Biochemist: A lone arginine stands among the leucines on the helical side of this site. The target is the Pcc1-like subunit of the KEOPS complex from Halobacteria, or possibly one domain of it: MTSRKSTSNSPHDAPLTFEYDGADRARRVKQSLRPEVDDIDGDRTRVSVTRTGRTVDIAVEAEDLVALRAGLNTWLTLVSVAESVGCPGA

The starting design is a 73-residue minibinder: MKYFYLQVEFFRLRGGRWVKFKLVFKIEITDEPSKEVMDILRDFLANLRRHAPKPARLRVVIFESPIPVPFPN

Predicted complex (target, then binder):
Amino acid sequence: MTSRKSTSNSPHDAPLTFEYDGADRARRVKQSLRPEVDDIDGDRTRVSVTRTGRTVDIAVEAEDLVALRAGLNTWLTLVSVAESVGCPGA
Amino acid sequence: MKYFYLQVEFFRLRGGRWVKFKLVFKIEITDEPSKEVMDILRDFLANLRRHAPKPARLRVVIFESPIPVPFPN
């Protein structure tokens, strides 16, 4: 039995996983991303950000491939910025 | 239904050693990958390289599965 309740007919999803040197670094990156989750216009995309230890997971779900492309590129850019702010001299 | 997985391992040189940064990516695709899907993957990889410190190394594996495959932790 599958429990896919959100968009089972034609979901496009891209789980992105970012692993950092330690849990503190991952926590700071996730915190930098939190305001963007609610601010991103995503009628055709759905995004969630979670952290487990030193890993930050970003799940991008989209209704179509155009939205998926835009979502992936947007969130990759936001993660890159969040990483720069937290530890630019790494 | 088929599941195509793009597994990208991202490495940068730090103190003479390659340090792994891992990224896993899944797209639900029809029976055959379209040009549009391949363009999306190429665009994503190009964007990854653009944001990577230089020199950077990527290891890319693309595979398919008839069932969902758990992502590595």

Structural biologist: Every structure and outcome here reflects a computed view of the interface, not a lab measurement. Each design is compared with the parent, meaning the best design so far. The starting binder has no reliable placement on the target.

Biochemist: How do you rate I27M, in the binder's second strand?

Structural biologist: Ile27 has no assignable contacts, and the mutation is predicted to be neutral. Met27 rests against the target's Leu68, but that earns no advantage, so the parent stays.

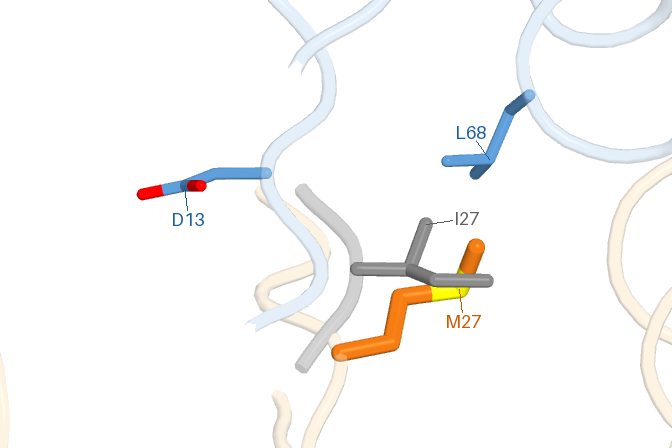
I27M near target Asp13 and Leu68, with the old side chain gray, the new one orange and target residues blue. Here and below, any dashes link polar atoms that lie close in one sampled model; the text goes by what most predictions agree on, which may be fewer bonds.

Biochemist: Does H51A, in the binder's first helix, make it bind better?

Structural biologist: His51 has no dependable partner in this parent. Predicted binding is worse with alanine. The placement remains uncertain, so contacts can't explain the loss.

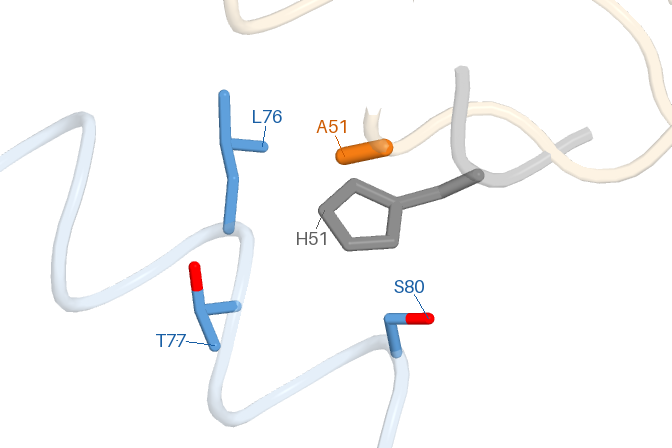
H51A beside target Leu76, Thr77 and Ser80.

Biochemist: Is binding preserved with F44Y, in the same helix?

Structural biologist: What Phe44 touches is unresolved, and adding the hydroxyl reduces predicted binding. Tyr44 can't be placed reliably either, leaving the cause open.

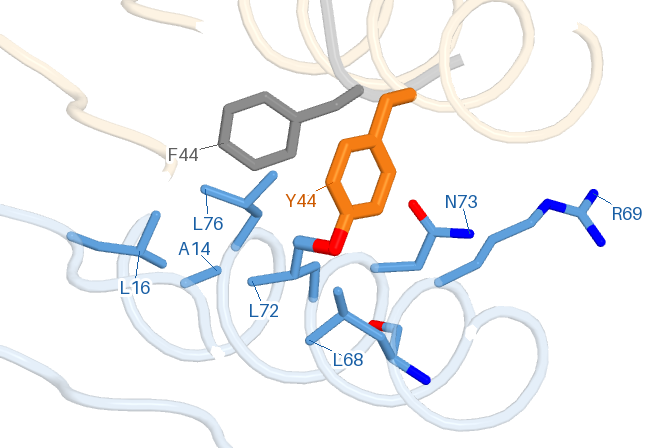
F44Y among target residues including Leu16, Leu72 and Leu76.

Biochemist: If the binder carried E36L and N47M in the helix, plus F71M in a loop, would binding strengthen?

Structural biologist: None of the original residues has a clear contact, and binding is expected to stay about the same. The more hydrophobic helix still finds no definite position.

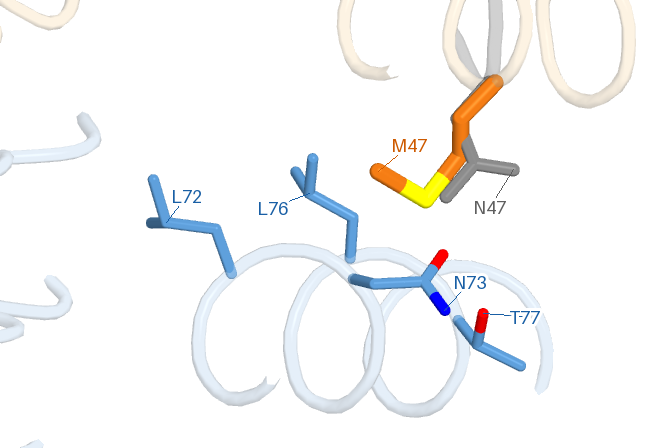
N47M near target Leu72, Asn73, Leu76 and Thr77.

Biochemist: Assume N47Y comes in alone. Is binding predicted to drop?

Structural biologist: Asn47's partners are uncertain here, and yes, it is predicted to drop. There is no trustworthy arrangement to show why the larger ring fares worse.

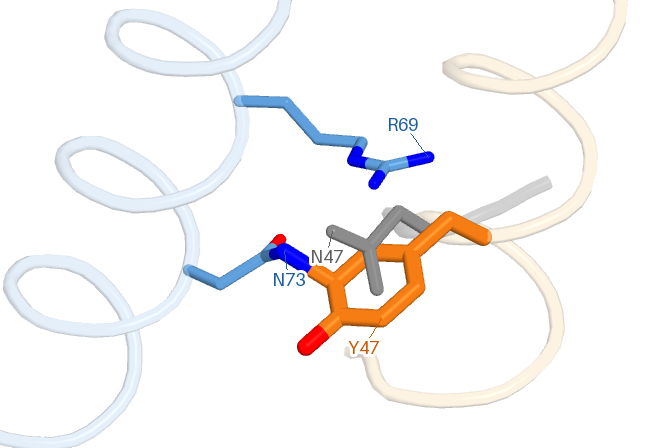
N47Y near target Arg69 and Asn73, with the old binder laid onto the new pose.

Biochemist: Is the effect of V37F on affinity positive, negative or null?

Structural biologist: Val37, also helical, has no established contact. The computed effect is negative, again without a dependable interface to interpret. The starting design is still the parent.

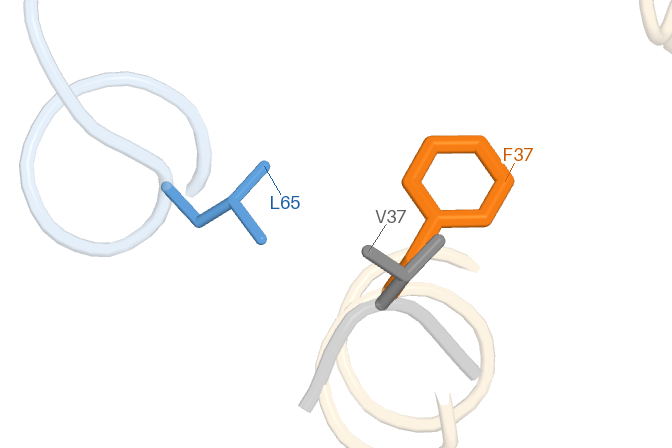
V37F beside target Leu65.

Biochemist: How do you rate L23R, in the second strand?

Structural biologist: Leu23 has no settled partner. The mutation is predicted to be beneficial, and this becomes the parent. Arg23 lies against the target's Glu19, forming a salt bridge and a hydrogen bond between their backbones. The charge pairing probably helps align the binder's strand with the target's.

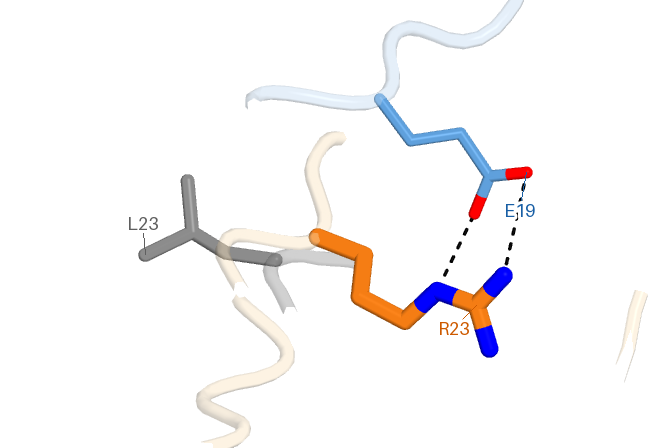
L23R beside target Glu19, with the old binder superimposed on the new pose.

Biochemist: Does adding F25R, along that strand, improve binding?

Structural biologist: Phe25 leans on the target's Thr17, and their backbones share a hydrogen bond. Predicted binding stays about the same. However, the binder sits differently and Arg25 has no lasting contact, so a similar outcome can conceal a different interface. The parent keeps phenylalanine.

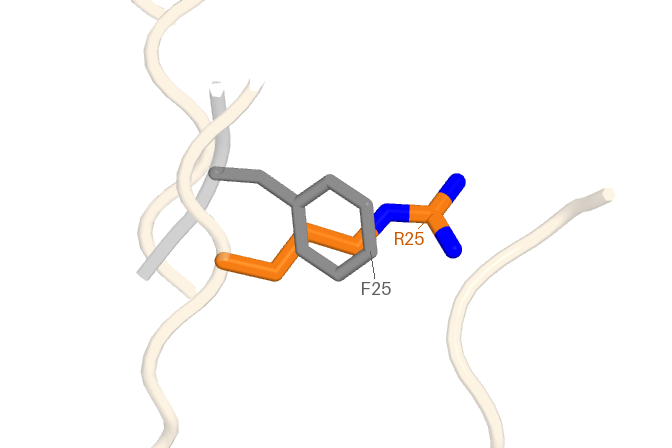
F25R with the old binder laid onto the new pose and no target residue close enough to draw.

Biochemist: Is binding preserved with E28I, farther along the strand?

Structural biologist: Glu28 only grazes the target's Asp13, Ala14, Pro15 and Leu68. Predicted binding is preserved and greatly improved, so E28I joins L23R in the parent. Ile28 packs against Leu68, and the binder's Lys26 gains a hydrogen bond to the Ala14 backbone, although its Glu32 and Glu36 lose their packing on target His12 and Leu65, respectively. A hydrophobic side chain probably suits Leu68 better, and removing a negative charge near Asp13 may help too.

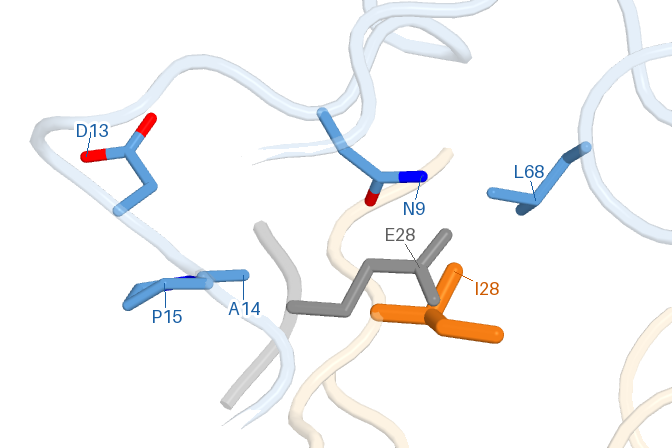
E28I among target Asn9, Asp13, Ala14, Pro15 and Leu68.

Biochemist: If the binder carried I28F, would binding get stronger?

Structural biologist: That replaces the isoleucine resting on target Leu68, and modelled binding weakens sharply. The binder takes another position, with Phe28 making no consistent contact. Hydrophobicity alone seems insufficient, and the flat ring may fit poorly where a branched chain sits well.

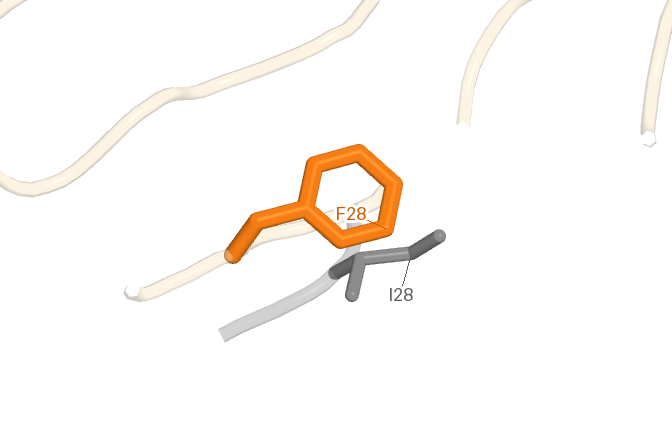
I28F with the old binder overlaid on the new pose and no target residue within drawing range.

Biochemist: Assume V24E and F25L in the strand, with D43I in the helix. Does predicted binding drop?

Structural biologist: Val24 touches target Phe18, Phe25 pairs with the Thr17 backbone, and Asp43 makes a salt bridge to target Arg69 and a hydrogen bond to Asn73. Yes, predicted binding drops steeply, and no reliable placement survives. Putting charge against Phe18 or removing the salt bridge could each hurt, but their effects aren't separable.

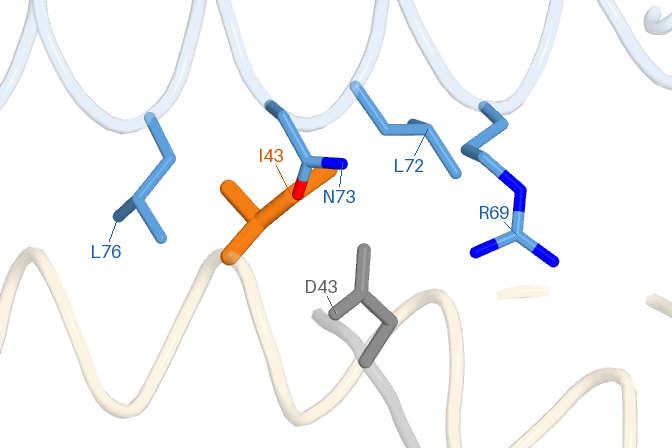
D43I near target Arg69, Leu72, Asn73 and Leu76, with the variant laid onto the parent's pose.

Biochemist: What is the effect on affinity of I29Q in the strand, with I40V and H51N in the helix?

Structural biologist: Ile29 contacts target Asp13, Ile40 lies against Leu65 and Arg69, and His51 against Leu76 and Ser80. The computed effect is strongly negative. The binder relocates, and none of the replacements keeps a steady contact. Lost packing is a plausible cause, though no single mutation can be blamed.

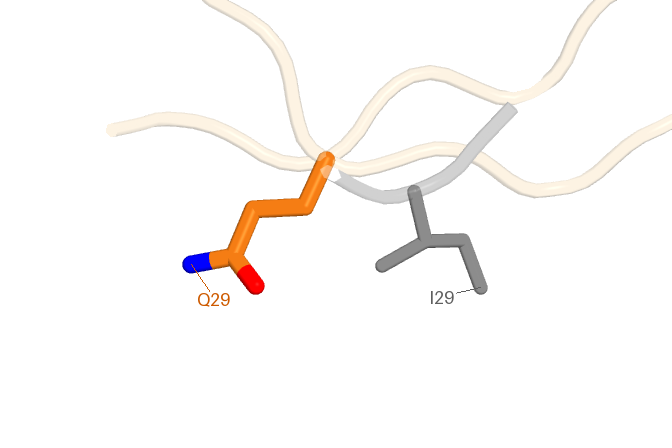
I29Q with the old binder laid onto the new pose and no target residue near enough to show.

Biochemist: How do you rate I28Y, T30Y and H51Y together?

Structural biologist: Ile28 sits on target Leu68, its strand neighbor Thr30 brushes Thr7, and His51 meets Leu76 and Ser80. The set is predicted to be very harmful. Tyr28 merely skims target Asp13 and Ala14, and Tyr30 skims His12. Tyr51 hydrogen-bonds to Thr77 and packs against it and Ser80. Meanwhile, binder Lys26 loses its bond to Ala14, and Glu32 its contact with Leu65. Losses around the strand probably outweigh the new hydrogen bond.

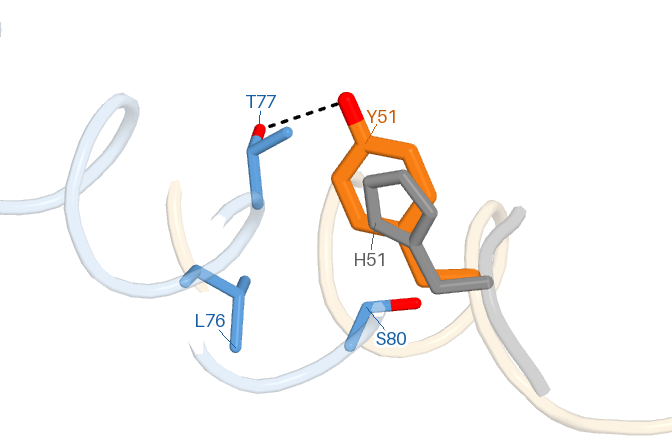
H51Y beside target Leu76, Thr77 and Ser80.

Biochemist: Does F25R help binding now that the parent has Ile28?

Structural biologist: Phe25 still pairs with the target's Thr17 backbone. No, predicted binding is far worse. The binder again moves, leaving Arg25 without a stable partner. This parent may simply have more to lose by moving than the earlier one.

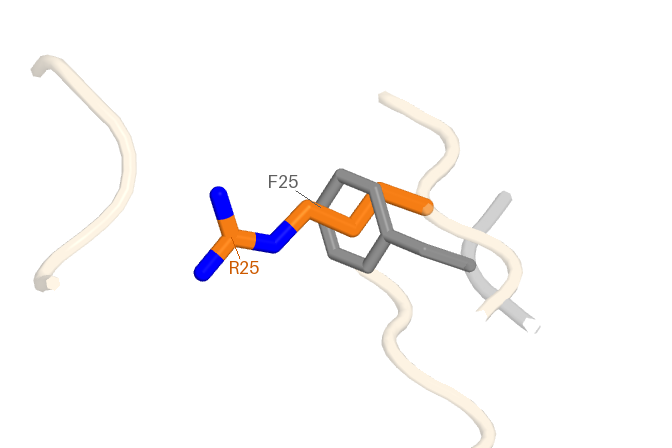
F25R with the old binder superimposed on the new pose and no target residue close enough to appear.

Biochemist: Is binding preserved with F21H, F25D and I40A?

Structural biologist: In the strand, Phe21 lightly touches target Glu19, Tyr20 and Asp21, and Phe25 bonds to Thr17. Helical Ile40 covers target Leu65 and Arg69. Predicted binding is greatly reduced. The binder lies differently, with all three replacements out of steady contact, possibly because strand and helix lose support together.

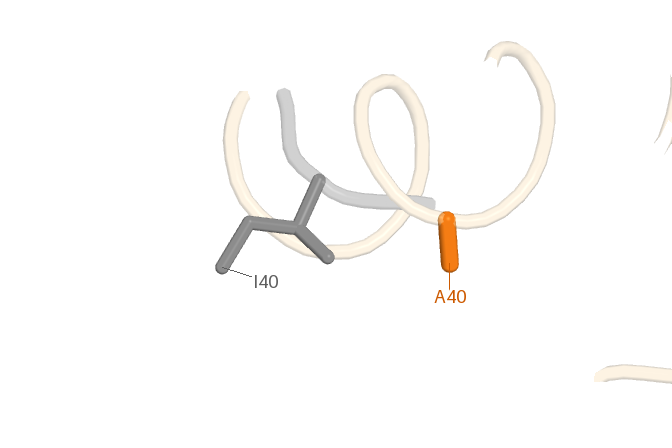
I40A with the old binder laid onto the new pose and no target residue in drawing range.

Biochemist: Would binding strengthen if the binder carried I28L, D43Q and N47H?

Structural biologist: Ile28 meets target Leu68, Asp43 engages Arg69 and Asn73, and Asn47 also hydrogen-bonds to Asn73. Binding is expected to weaken greatly. Leu28 hardly reaches Leu68, Gln43 offers Arg69 a hydrogen bond in place of the salt bridge, and His47 rests on target Leu76 and Thr77. The binder shifts, and its His51 leaves Leu76 and Ser80. Both shape and charge may contribute.

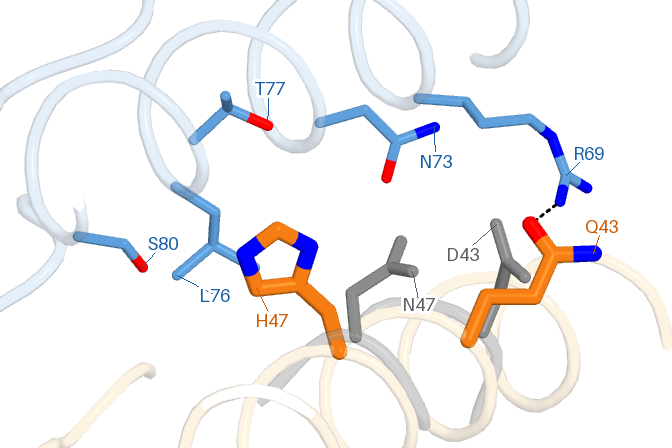
N47H and D43Q near target Arg69, Asn73, Leu76, Thr77 and Ser80.

Biochemist: Assume F25D alone. Is binding predicted to fall?

Structural biologist: Phe25 supplies that backbone bond to target Thr17, and yes, the predicted fall is large. Asp25 has no persistent contact in the altered arrangement. Aspartate is a poor strand former, which might undermine the pairing.

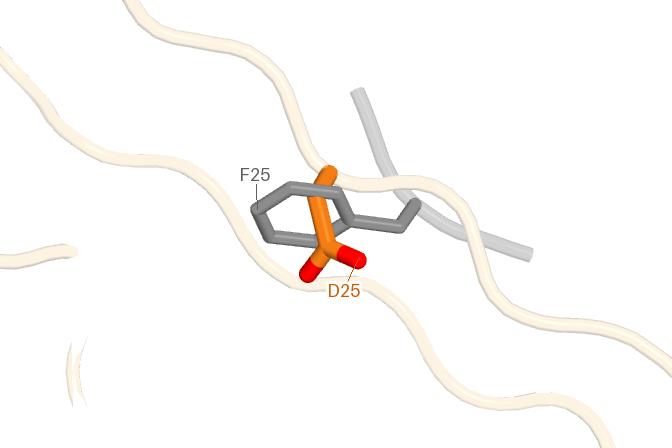
F25D with the old binder overlaid on the new pose and no target residue near enough to draw.

Biochemist: Are F21H, D43Y and N47W together positive, negative or null for affinity?

Structural biologist: Phe21 grazes the target from Glu19 to Asp21, Asp43 holds Arg69, and both Asp43 and Asn47 bond to Asn73. The prediction is strongly negative, with no dependable placement. Bulky rings may be hard to accommodate in place of those small polar groups, but no mutation is isolated here.

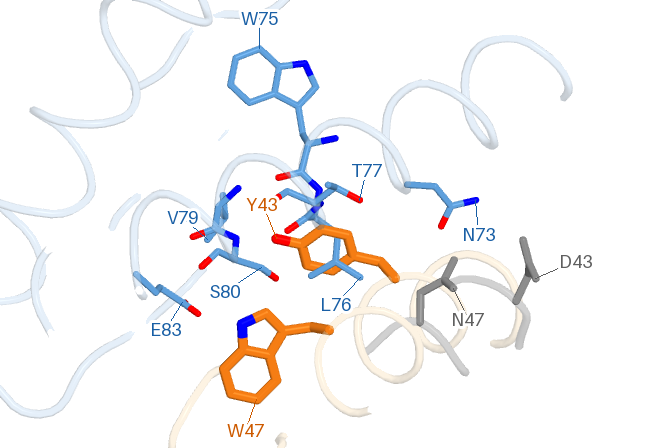
D43Y and N47W near target residues including Asn73, Trp75 and Leu76, with the variant laid onto the parent's pose.

Biochemist: How do you rate F25R combined with F44S and P55G?

Structural biologist: Phe25 pairs with target Thr17, Phe44 nestles against Leu16, Leu72 and Leu76, and Pro55, in a binder loop, has no regular contact. The combination is predicted to be beneficial and is carried forward. Arg25 keeps the backbone bond, while Ser44 only brushes Leu72, Asn73 and Leu76.

Elsewhere, binder Lys22 gains packing on target Glu83. Asn47 trades its earlier Asn73 hydrogen bond for one to that residue's backbone and settles against Leu76. Asp43 loses its bond to Asn73, and His51 leaves Leu76. A smaller residue at 44 or a more flexible loop might let the helix reseat, but the contacts don't establish why Arg25 is now tolerated.

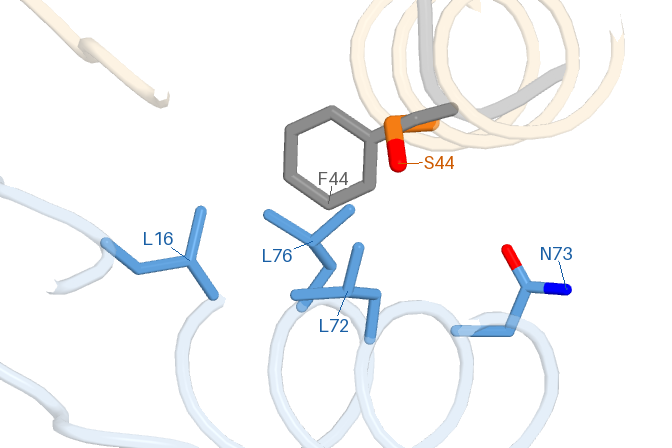
F44S among target Leu16, Leu72, Asn73 and Leu76.

Biochemist: Which design ranks best overall?

Structural biologist: That one, carrying L23R, F25R, E28I, F44S and P55G. Its predicted binding is far better than the starting design's, and its interface is modelled with confidence. Its sequence is: MKYFYLQVEFFRLRGGRWVKFKRVRKIIITDEPSKEVMDILRDSLANLRRHAPKGARLRVVIFESPIPVPFPN

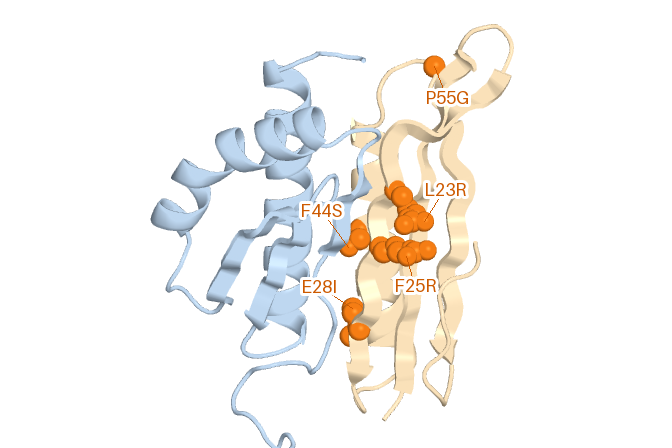
The final complex, with the target pale blue, the binder pale orange and side chains that differ from the start as orange spheres.

Biochemist: So what does this target want from a binder?

Structural biologist: The predictions favor a strand paired with the target's own, through backbone bonds from binder positions 23 and 25 to Glu19 and Thr17. Positive side chains suit the acidic residues nearby: binder Arg23 pairs with Glu19, Arg12 with Asp21, and Lys22 with Glu83. Along the strand, Val24 covers target Phe18, Lys26 bonds to the Ala14 backbone while lying against Leu16 and Leu72, and Ile28 fits Leu68. Arginine at 23 and isoleucine at 28 have the clearest support from single mutations.

On the binder's helix, they favor aliphatic packing, with Ile40 on target Leu65 and Arg69 and Leu48 on Leu76. Polar residues complete that face: Asp43 pairs with Arg69, Asn47 bonds to Asn73 and Thr77, and His51 rests on Thr77 and Ser80.

They disfavor an aromatic ring at 28 and aspartate at 25. Replacing Ile40 or Asp43 also looks risky, though that evidence comes only from combined mutations. Arginine at 25 depends on its surroundings, and belongs to an improved design only alongside F44S and P55G, where the strand pairing survives.